A phenylalanine on a loop, beside a strand rich in valine and threonine, was the most distinctive residue of the binding site on the target, a DUF2190 domain-containing protein.

Target sequence: MSKPTKQVVLVTTVKTTGKIVANRFVSFAGKQATATDKVLGATPYDADINEILAVDTIGTVVVEAGGALAVGDEVSPDAQGCAVKTAGSAKAVGIARSTAAGAGDLIQVLMRG

Starting minibinder, 63 residues: DSENKFYTDLFAYDEDGEPQKVAEAVFDKHGNLLSYEAYSDDYEIVERRVARAERFLKRALNQ

A model of the two together, with the target as the first chain:
């Protein structure tokens, strides 16, 4: 399958407060999001601390999966900022628009913005 | 002070599926719109995108 595409309608610029790995969820604090963080979006770029970073905030964004996902699964960040199926009562940040066979696959996420 | 503001770019997609910037907007730390600059003559698209961004930021920042 070719590389997933994005269709972003809002990009927010932040100054990073930690190291950013491409295609991971990014928090409102400007660092890689974890399971307890409020998610701003995702970014296609690696970045170091104290850099200016464009974060894809609303629309369909590209995120690395942390495990298997099916189209329509609600997703949330795991401890590494990857997209995983939202557990039980946890709050989703978006919905998978493509499948992941397992961790490391890039998927499309429709952000709940 | 740029650290207390959100600088945003807003896009719509043309008939060929290519992203076109339609506005730039600046919001305060609470998600209130401070200013915007239109990059499209389609003022309805510009206003819808700016309003969508404001709703998102206010909801996220004030809860």
């Amino acid at each position: 399958m070719s590389k997933p595409t994005k269709q972003v309608v809002l990009v927010t610029t932040v100054k990073t407060t930690g190291k950013i790995v491409a295609n991971r969820f990014v928090s409102f604090a400007g660092k890689q999001a974890t399971a307890t963080d409020k998610v701003l979006g995702a970014t296609p770029y690696d970045a170091d601390i104290n850099e200016i970073l464009a974060v894809d905030t609303i629309g369909t964004v590209v995120v690395e999966a942390g495990g298997a996902l099916a189209v329509g699964d609600e997703v949330s960040p795991d401890a590494q900022g990857c997209a995983v199926k939202t557990a039980g009562s946890a709050k989703a940040v978006g919905i998978a628009r493509s499948t992941a066979a397992g961790a490391g696959d890039l998927i499309q996420v429709l952000m709940r913005g | 002070d740029s650290e207390n503001k959100f600088y945003t770019d807003l896009f719509a997609y043309d008939e060929d599926g290519e992203p076109q910037k339609v506005a730039e907007a600046v919001f305060d730390k609470h998600g209130n719109l401070l200013s915007y600059e239109a990059y499209s003559d389609d003022y309805e698209i510009v206003e819808r995108r700016v309003a969508r961004a404001e709703r998102f930021l206010k909801r996220a920042l004030n809860q």

All structures, and the effect of every replacement on binding, were computed rather than measured.

The binder's first strand paired with the target's, with Tyr7, Asp9 and Phe11 forming backbone hydrogen bonds to target Thr13, Val11 and Val9, respectively. Its helix covered target Leu10, Ile58 and the loop residue Phe28. Each variant was compared with the parent sequence, the best design up to that point.

## Variant 1: F11Y

Binder Phe11 paired with target Val9 and packed against Val9 and Val11. Tyrosine left predicted affinity about the same and was not adopted. It made the same contacts, suggesting that the hydroxyl added little.

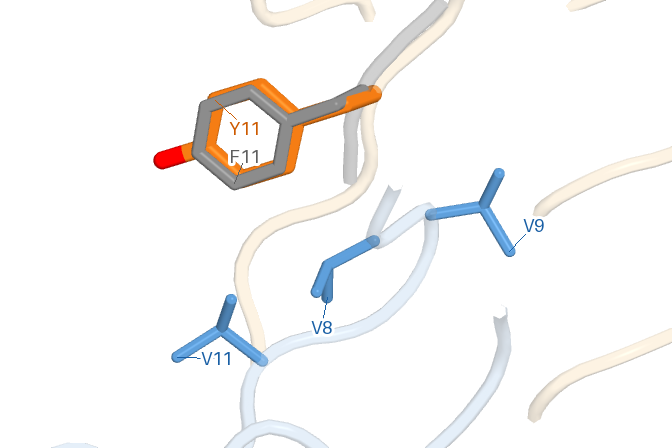
F11Y, with the old side chain in gray, the new one in orange, and target Val8, Val9 and Val11 in blue. The close-ups each come from a single predicted structure, whose polar contacts are dashed; a bond that most other predictions lack is treated as absent in the text.

## Variant 2: S2Y

Ser2, in a binder loop, had no persistent contact with the target. Predicted affinity rose with tyrosine, and S2Y entered the parent sequence. The ring lay against target Thr13, Val14, Lys15 and Ile52, probably burying surface beyond serine's reach, although binder Arg49 lost contact with target Val9.

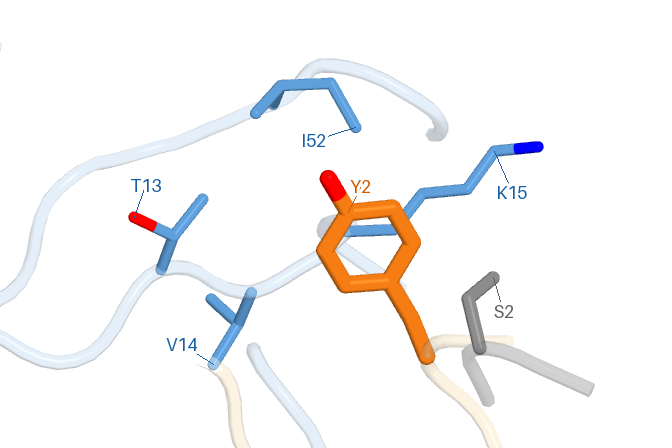
S2Y beside target Thr13, Val14, Lys15 and Ile52, with the old binder superimposed on the new pose.

## Variant 3: R52M

On the binder helix, Arg52 rested against target Ile58. The modelled interface improved with methionine, which was carried forward. Met52 reached target Val9 as well as Ile58, and binder Arg49 regained Val9. An uncharged, flexible chain plausibly suited this aliphatic patch better.

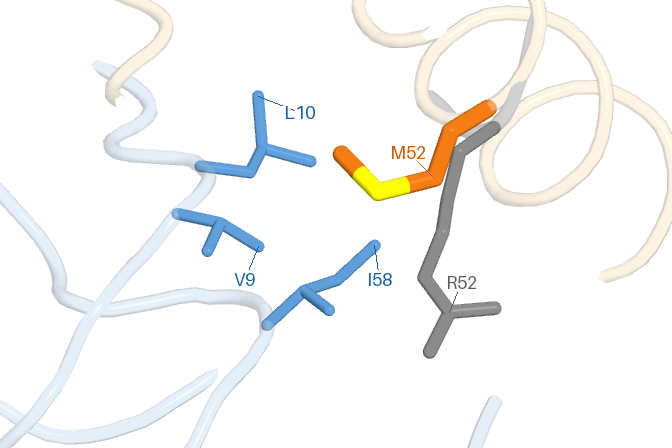
R52M with target Val9, Leu10 and Ile58.

## Variant 4: D9E

Binder Asp9 met target Val11 through backbone hydrogen bonding. Computed binding held steady with glutamate, so aspartate stayed. The pairing persisted, as expected of a main-chain interaction, while the contact between binder Arg49 and target Val9 lapsed.

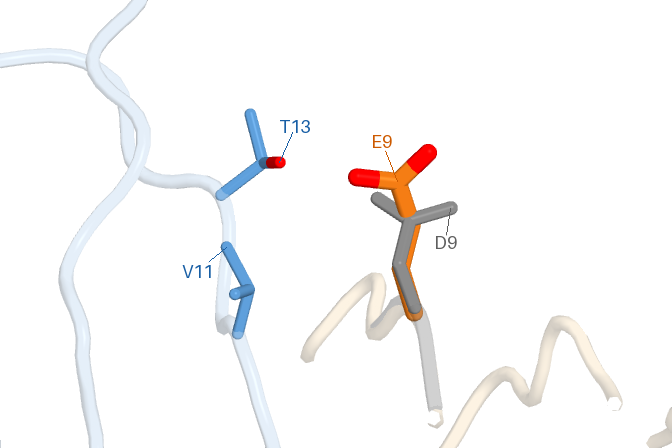
D9E near target Val11 and Thr13.

## Variant 5: T8H

Thr8, on the binder's first strand, packed against target Leu10 and Thr12. With histidine, predicted affinity fell sharply, and the variant was discarded. The binder could not be placed reliably, so crowding by the larger ring was only a possible explanation.

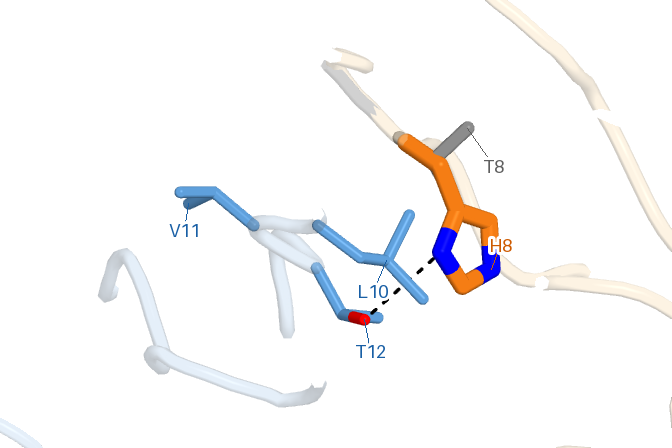
T8H with target Leu10, Val11 and Thr12.

## Variant 6: L57K

In the parent sequence, helix residue Leu57 touched target Phe28. Lysine was predicted to diminish binding greatly and was rejected. No dependable bound arrangement emerged; a charge may have been poorly tolerated beside the aromatic ring.

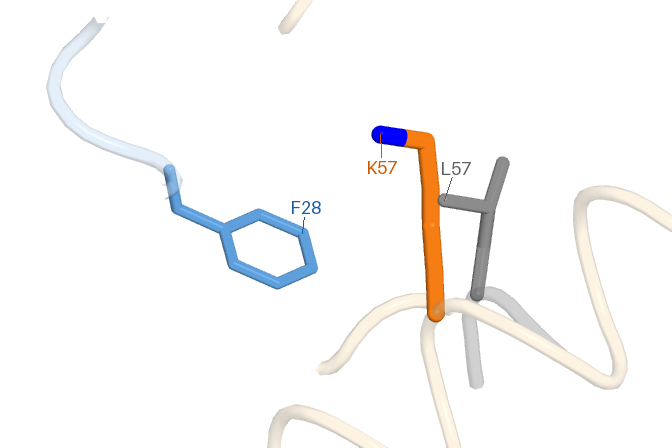
L57K beside target Phe28.

## Variant 7: L10F

Leu10 of the binder's first strand lay against the target's own Leu10. Computed binding went down with phenylalanine, and leucine was retained. The ring touched the same residue, so the cause may have been its bulk and rigidity.

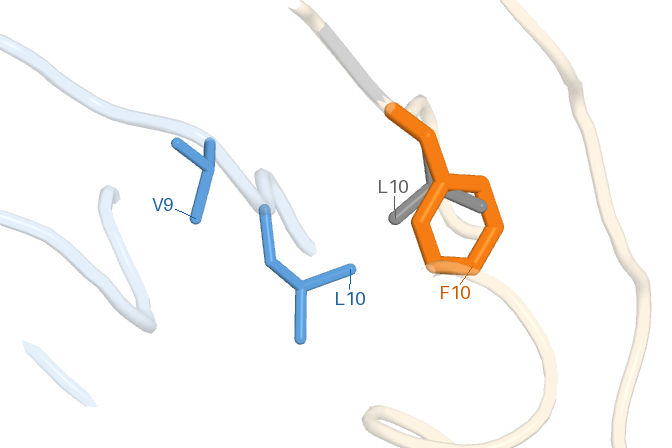
L10F with target Val9 and Leu10.

## Variant 8: L10W

Tryptophan next replaced binder Leu10 in that leucine pair. The modelled interface deteriorated severely, and the replacement was dropped. The binder's position was too uncertain to assign contacts, but the trend from phenylalanine to tryptophan suggested limited room.

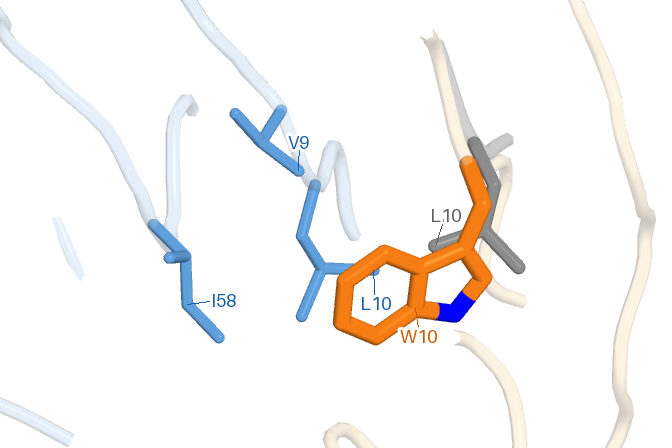
L10W with target Val9, Leu10 and Ile58.

## Variant 9: D9W

Binder Asp9, the backbone partner of target Val11, was replaced by tryptophan. Predicted affinity scarcely moved, and the parent sequence stood. The hydrogen bonding survived without new packing, implying that this side chain contributed little to the interface.

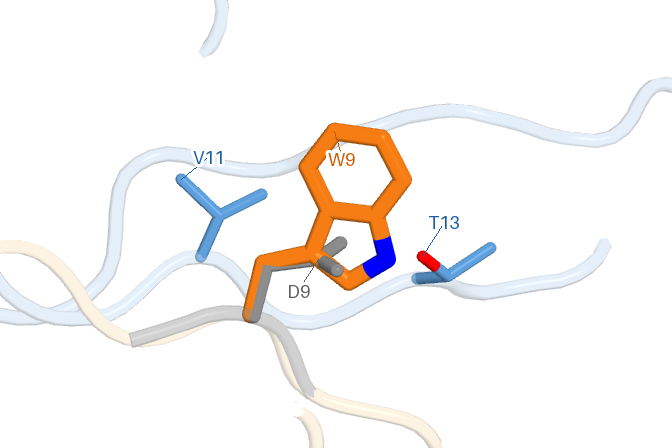
D9W near target Val11 and Thr13.

## Variant 10: P19Q

Pro19, on the binder's second strand, made no lasting target contact. Glutamine was predicted to boost binding and joined the parent sequence. It formed a hydrogen bond to the backbone of target Val8, probably securing that end of the paired strands with a donor that proline lacked.

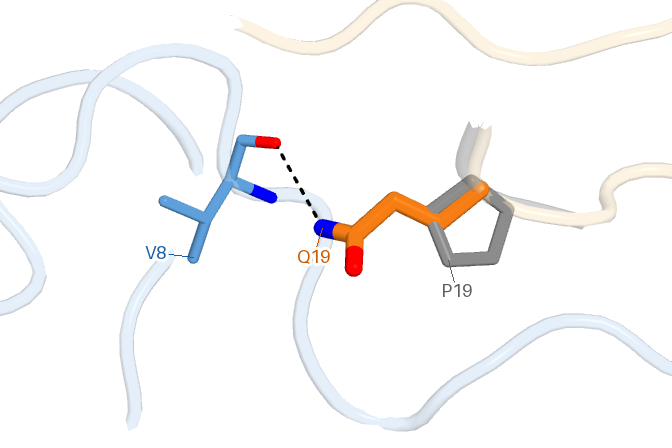
P19Q beside target Val8.

## Variant 11: L10N

Asparagine replaced binder Leu10, which had packed against target Leu10. Computed binding dropped steeply, so leucine remained. Asn10 only grazed target Val9 and Leu10, while Val9 gained binder Tyr13 as a neighbour and lost Arg49. The polar amide seemed a poor substitute for hydrophobic packing.

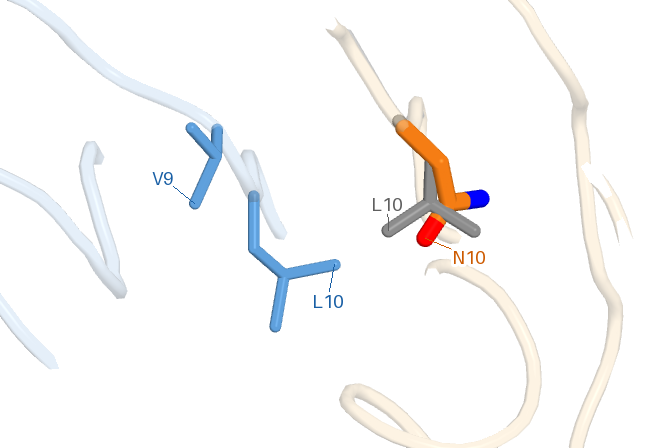
L10N with target Val9 and Leu10.

## Variant 12: T8F

Binder Thr8, in contact with target Leu10 and Thr12, became phenylalanine. A large fall in predicted affinity ruled the variant out. The ring additionally reached target Val11 and Thr57, but binder Met52 shifted from target Val9 and Ile58 to Leu10. As with histidine, excess bulk may have disturbed the surrounding fit.

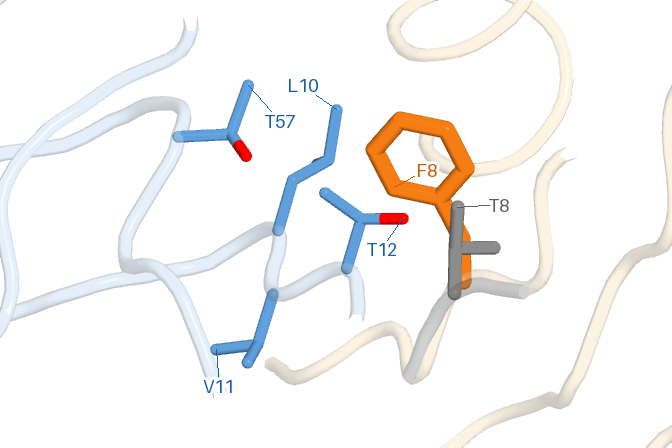
T8F among target Leu10, Val11, Thr12 and Thr57.

## Variant 13: F56L

Phe56 on the binder helix spanned target Phe28, Thr57 and Ile58. The modelled interface deteriorated with leucine, which was not kept. Leu56 touched only Ile58 and was apparently too small to bridge the patch. Binder Arg49 also lost target Val9, and the backbone hydrogen bond to target Lys38 passed from binder Ala60 to Leu61.

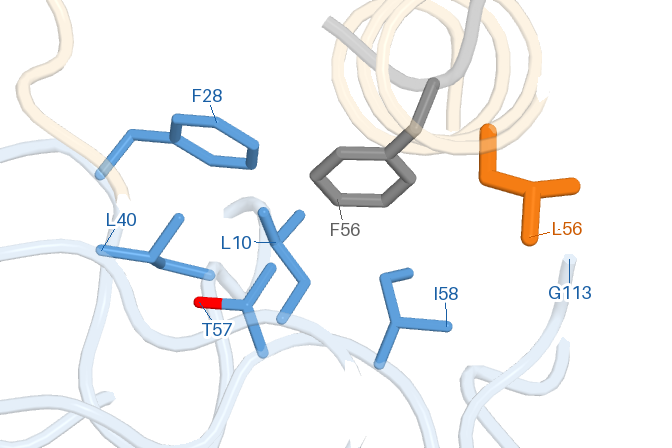
F56L with target Leu10, Phe28, Leu40, Thr57, Ile58 and Gly113.

## Variant 14: L10M

Methionine took the place of binder Leu10, opposite target Leu10. Computed binding was essentially unchanged, and the parent sequence was retained. Met10 preserved the contact, consistent with a preference for a nonpolar chain of roughly leucine's size.

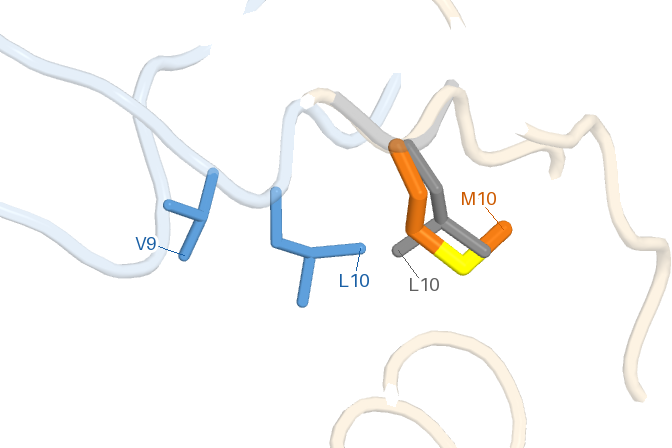
L10M with target Val9 and Leu10.

## Variant 15: L57Y

Binder Leu57, which leaned on target Phe28, became tyrosine. Predicted affinity stayed level, and leucine was kept. Tyr57 maintained that contact while adding packing and a hydrogen bond with target Thr12; binder Tyr13 and Met52 also reached target Val9 and Leu10, respectively. The additions brought no evident benefit, but the contrast with lysine suggested that an uncharged, largely hydrophobic residue suited this position.

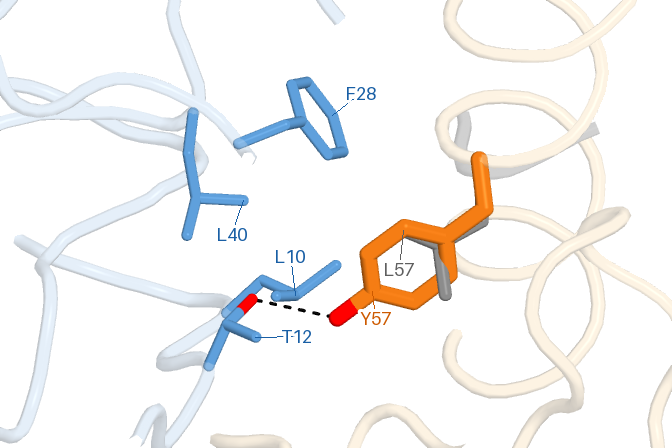
L57Y with target Leu10, Thr12, Phe28 and Leu40.

## Variant 16: R49V

Arg49 on the binder helix packed against target Val9. With valine, computed binding went down, and arginine stayed. Val49 made no stable target contact, and binder Met52, Ala53 and Phe56 lost target Val9, Leu10 and Phe28, respectively. Phe56 gained target Met111 and Arg112, and binder Arg59 packed against target Gly113. A shifted helix was a likelier cause than the loss of Arg49's own contact, which had lapsed harmlessly before.

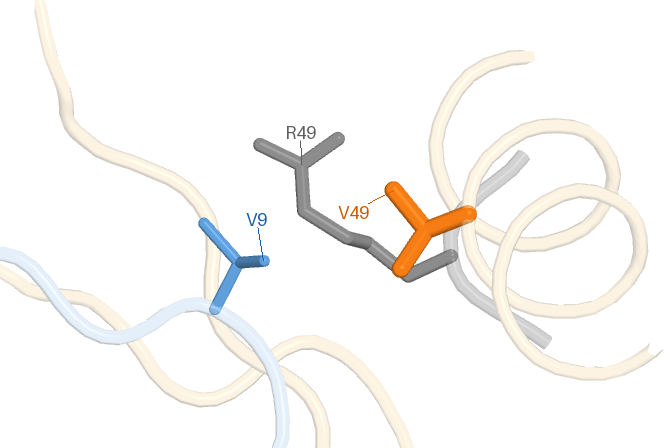
R49V near target Val9.

## Variant 17: F6L

Phe6, on the binder's first strand, touched target Thr12 and Phe28. Leucine made no appreciable difference to predicted affinity and was not adopted. It kept both partners, suggesting that a ring was unnecessary. Elsewhere, binder Phe56 exchanged target Phe28 for Met111 and Arg112, binder Arg49 lost target Val9, and binder Leu61 took over from Ala60 in bonding to target Lys38.

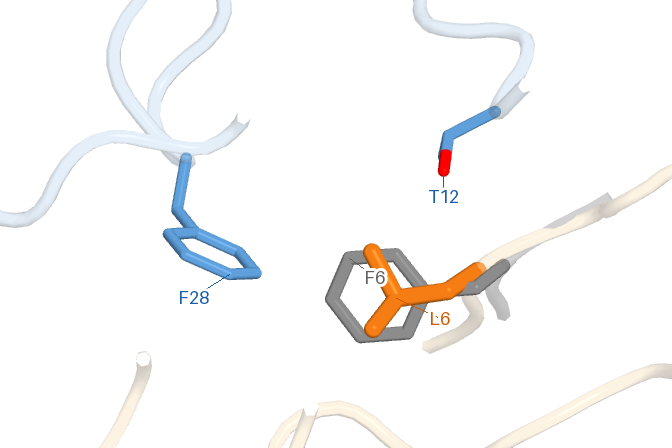
F6L with target Thr12 and Phe28.

## What the predictions favored

The best design combined S2Y/P19Q/R52M. Its predicted binding was far better than that of the starting design, and its interface was modelled with confidence.

Final sequence: DYENKFYTDLFAYDEDGEQQKVAEAVFDKHGNLLSYEAYSDDYEIVERRVAMAERFLKRALNQ

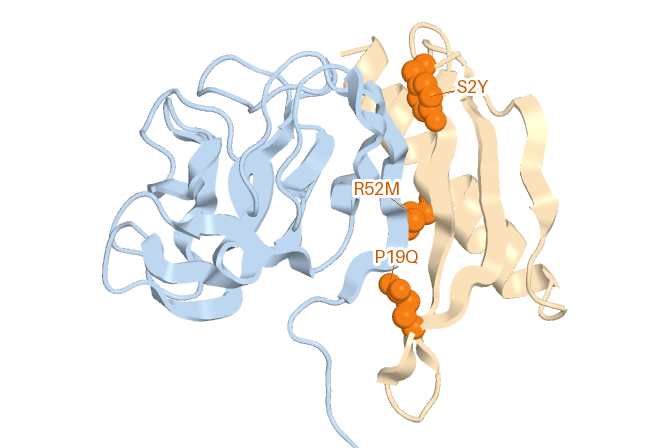
The whole final complex, with the target in pale blue, the binder in pale orange and the side chains of S2Y/P19Q/R52M as orange spheres.

The predictions favored a binder that paired with the target strand through the backbone of positions 7, 9 and 11 and covered the adjacent hydrophobic surface with a helix. They rewarded an aromatic residue at binder position 2 near target Val14 and Ile52, a hydrogen-bond donor at 19 for the target Val8 backbone, and a flexible nonpolar chain at 52 between target Val9 and Ile58.

Elsewhere on the binder, they preferred compact threonine at 8, leucine or methionine at 10, the long arginine at 49, phenylalanine at 56, and leucine or tyrosine at 57. Positions 6, 9 and 11 tolerated the replacements tried. The changes to avoid, as modelled, were rings at 8 or 10, a polar amide at 10, shorter side chains at 49 or 56, and a positive charge at 57 beside target Phe28.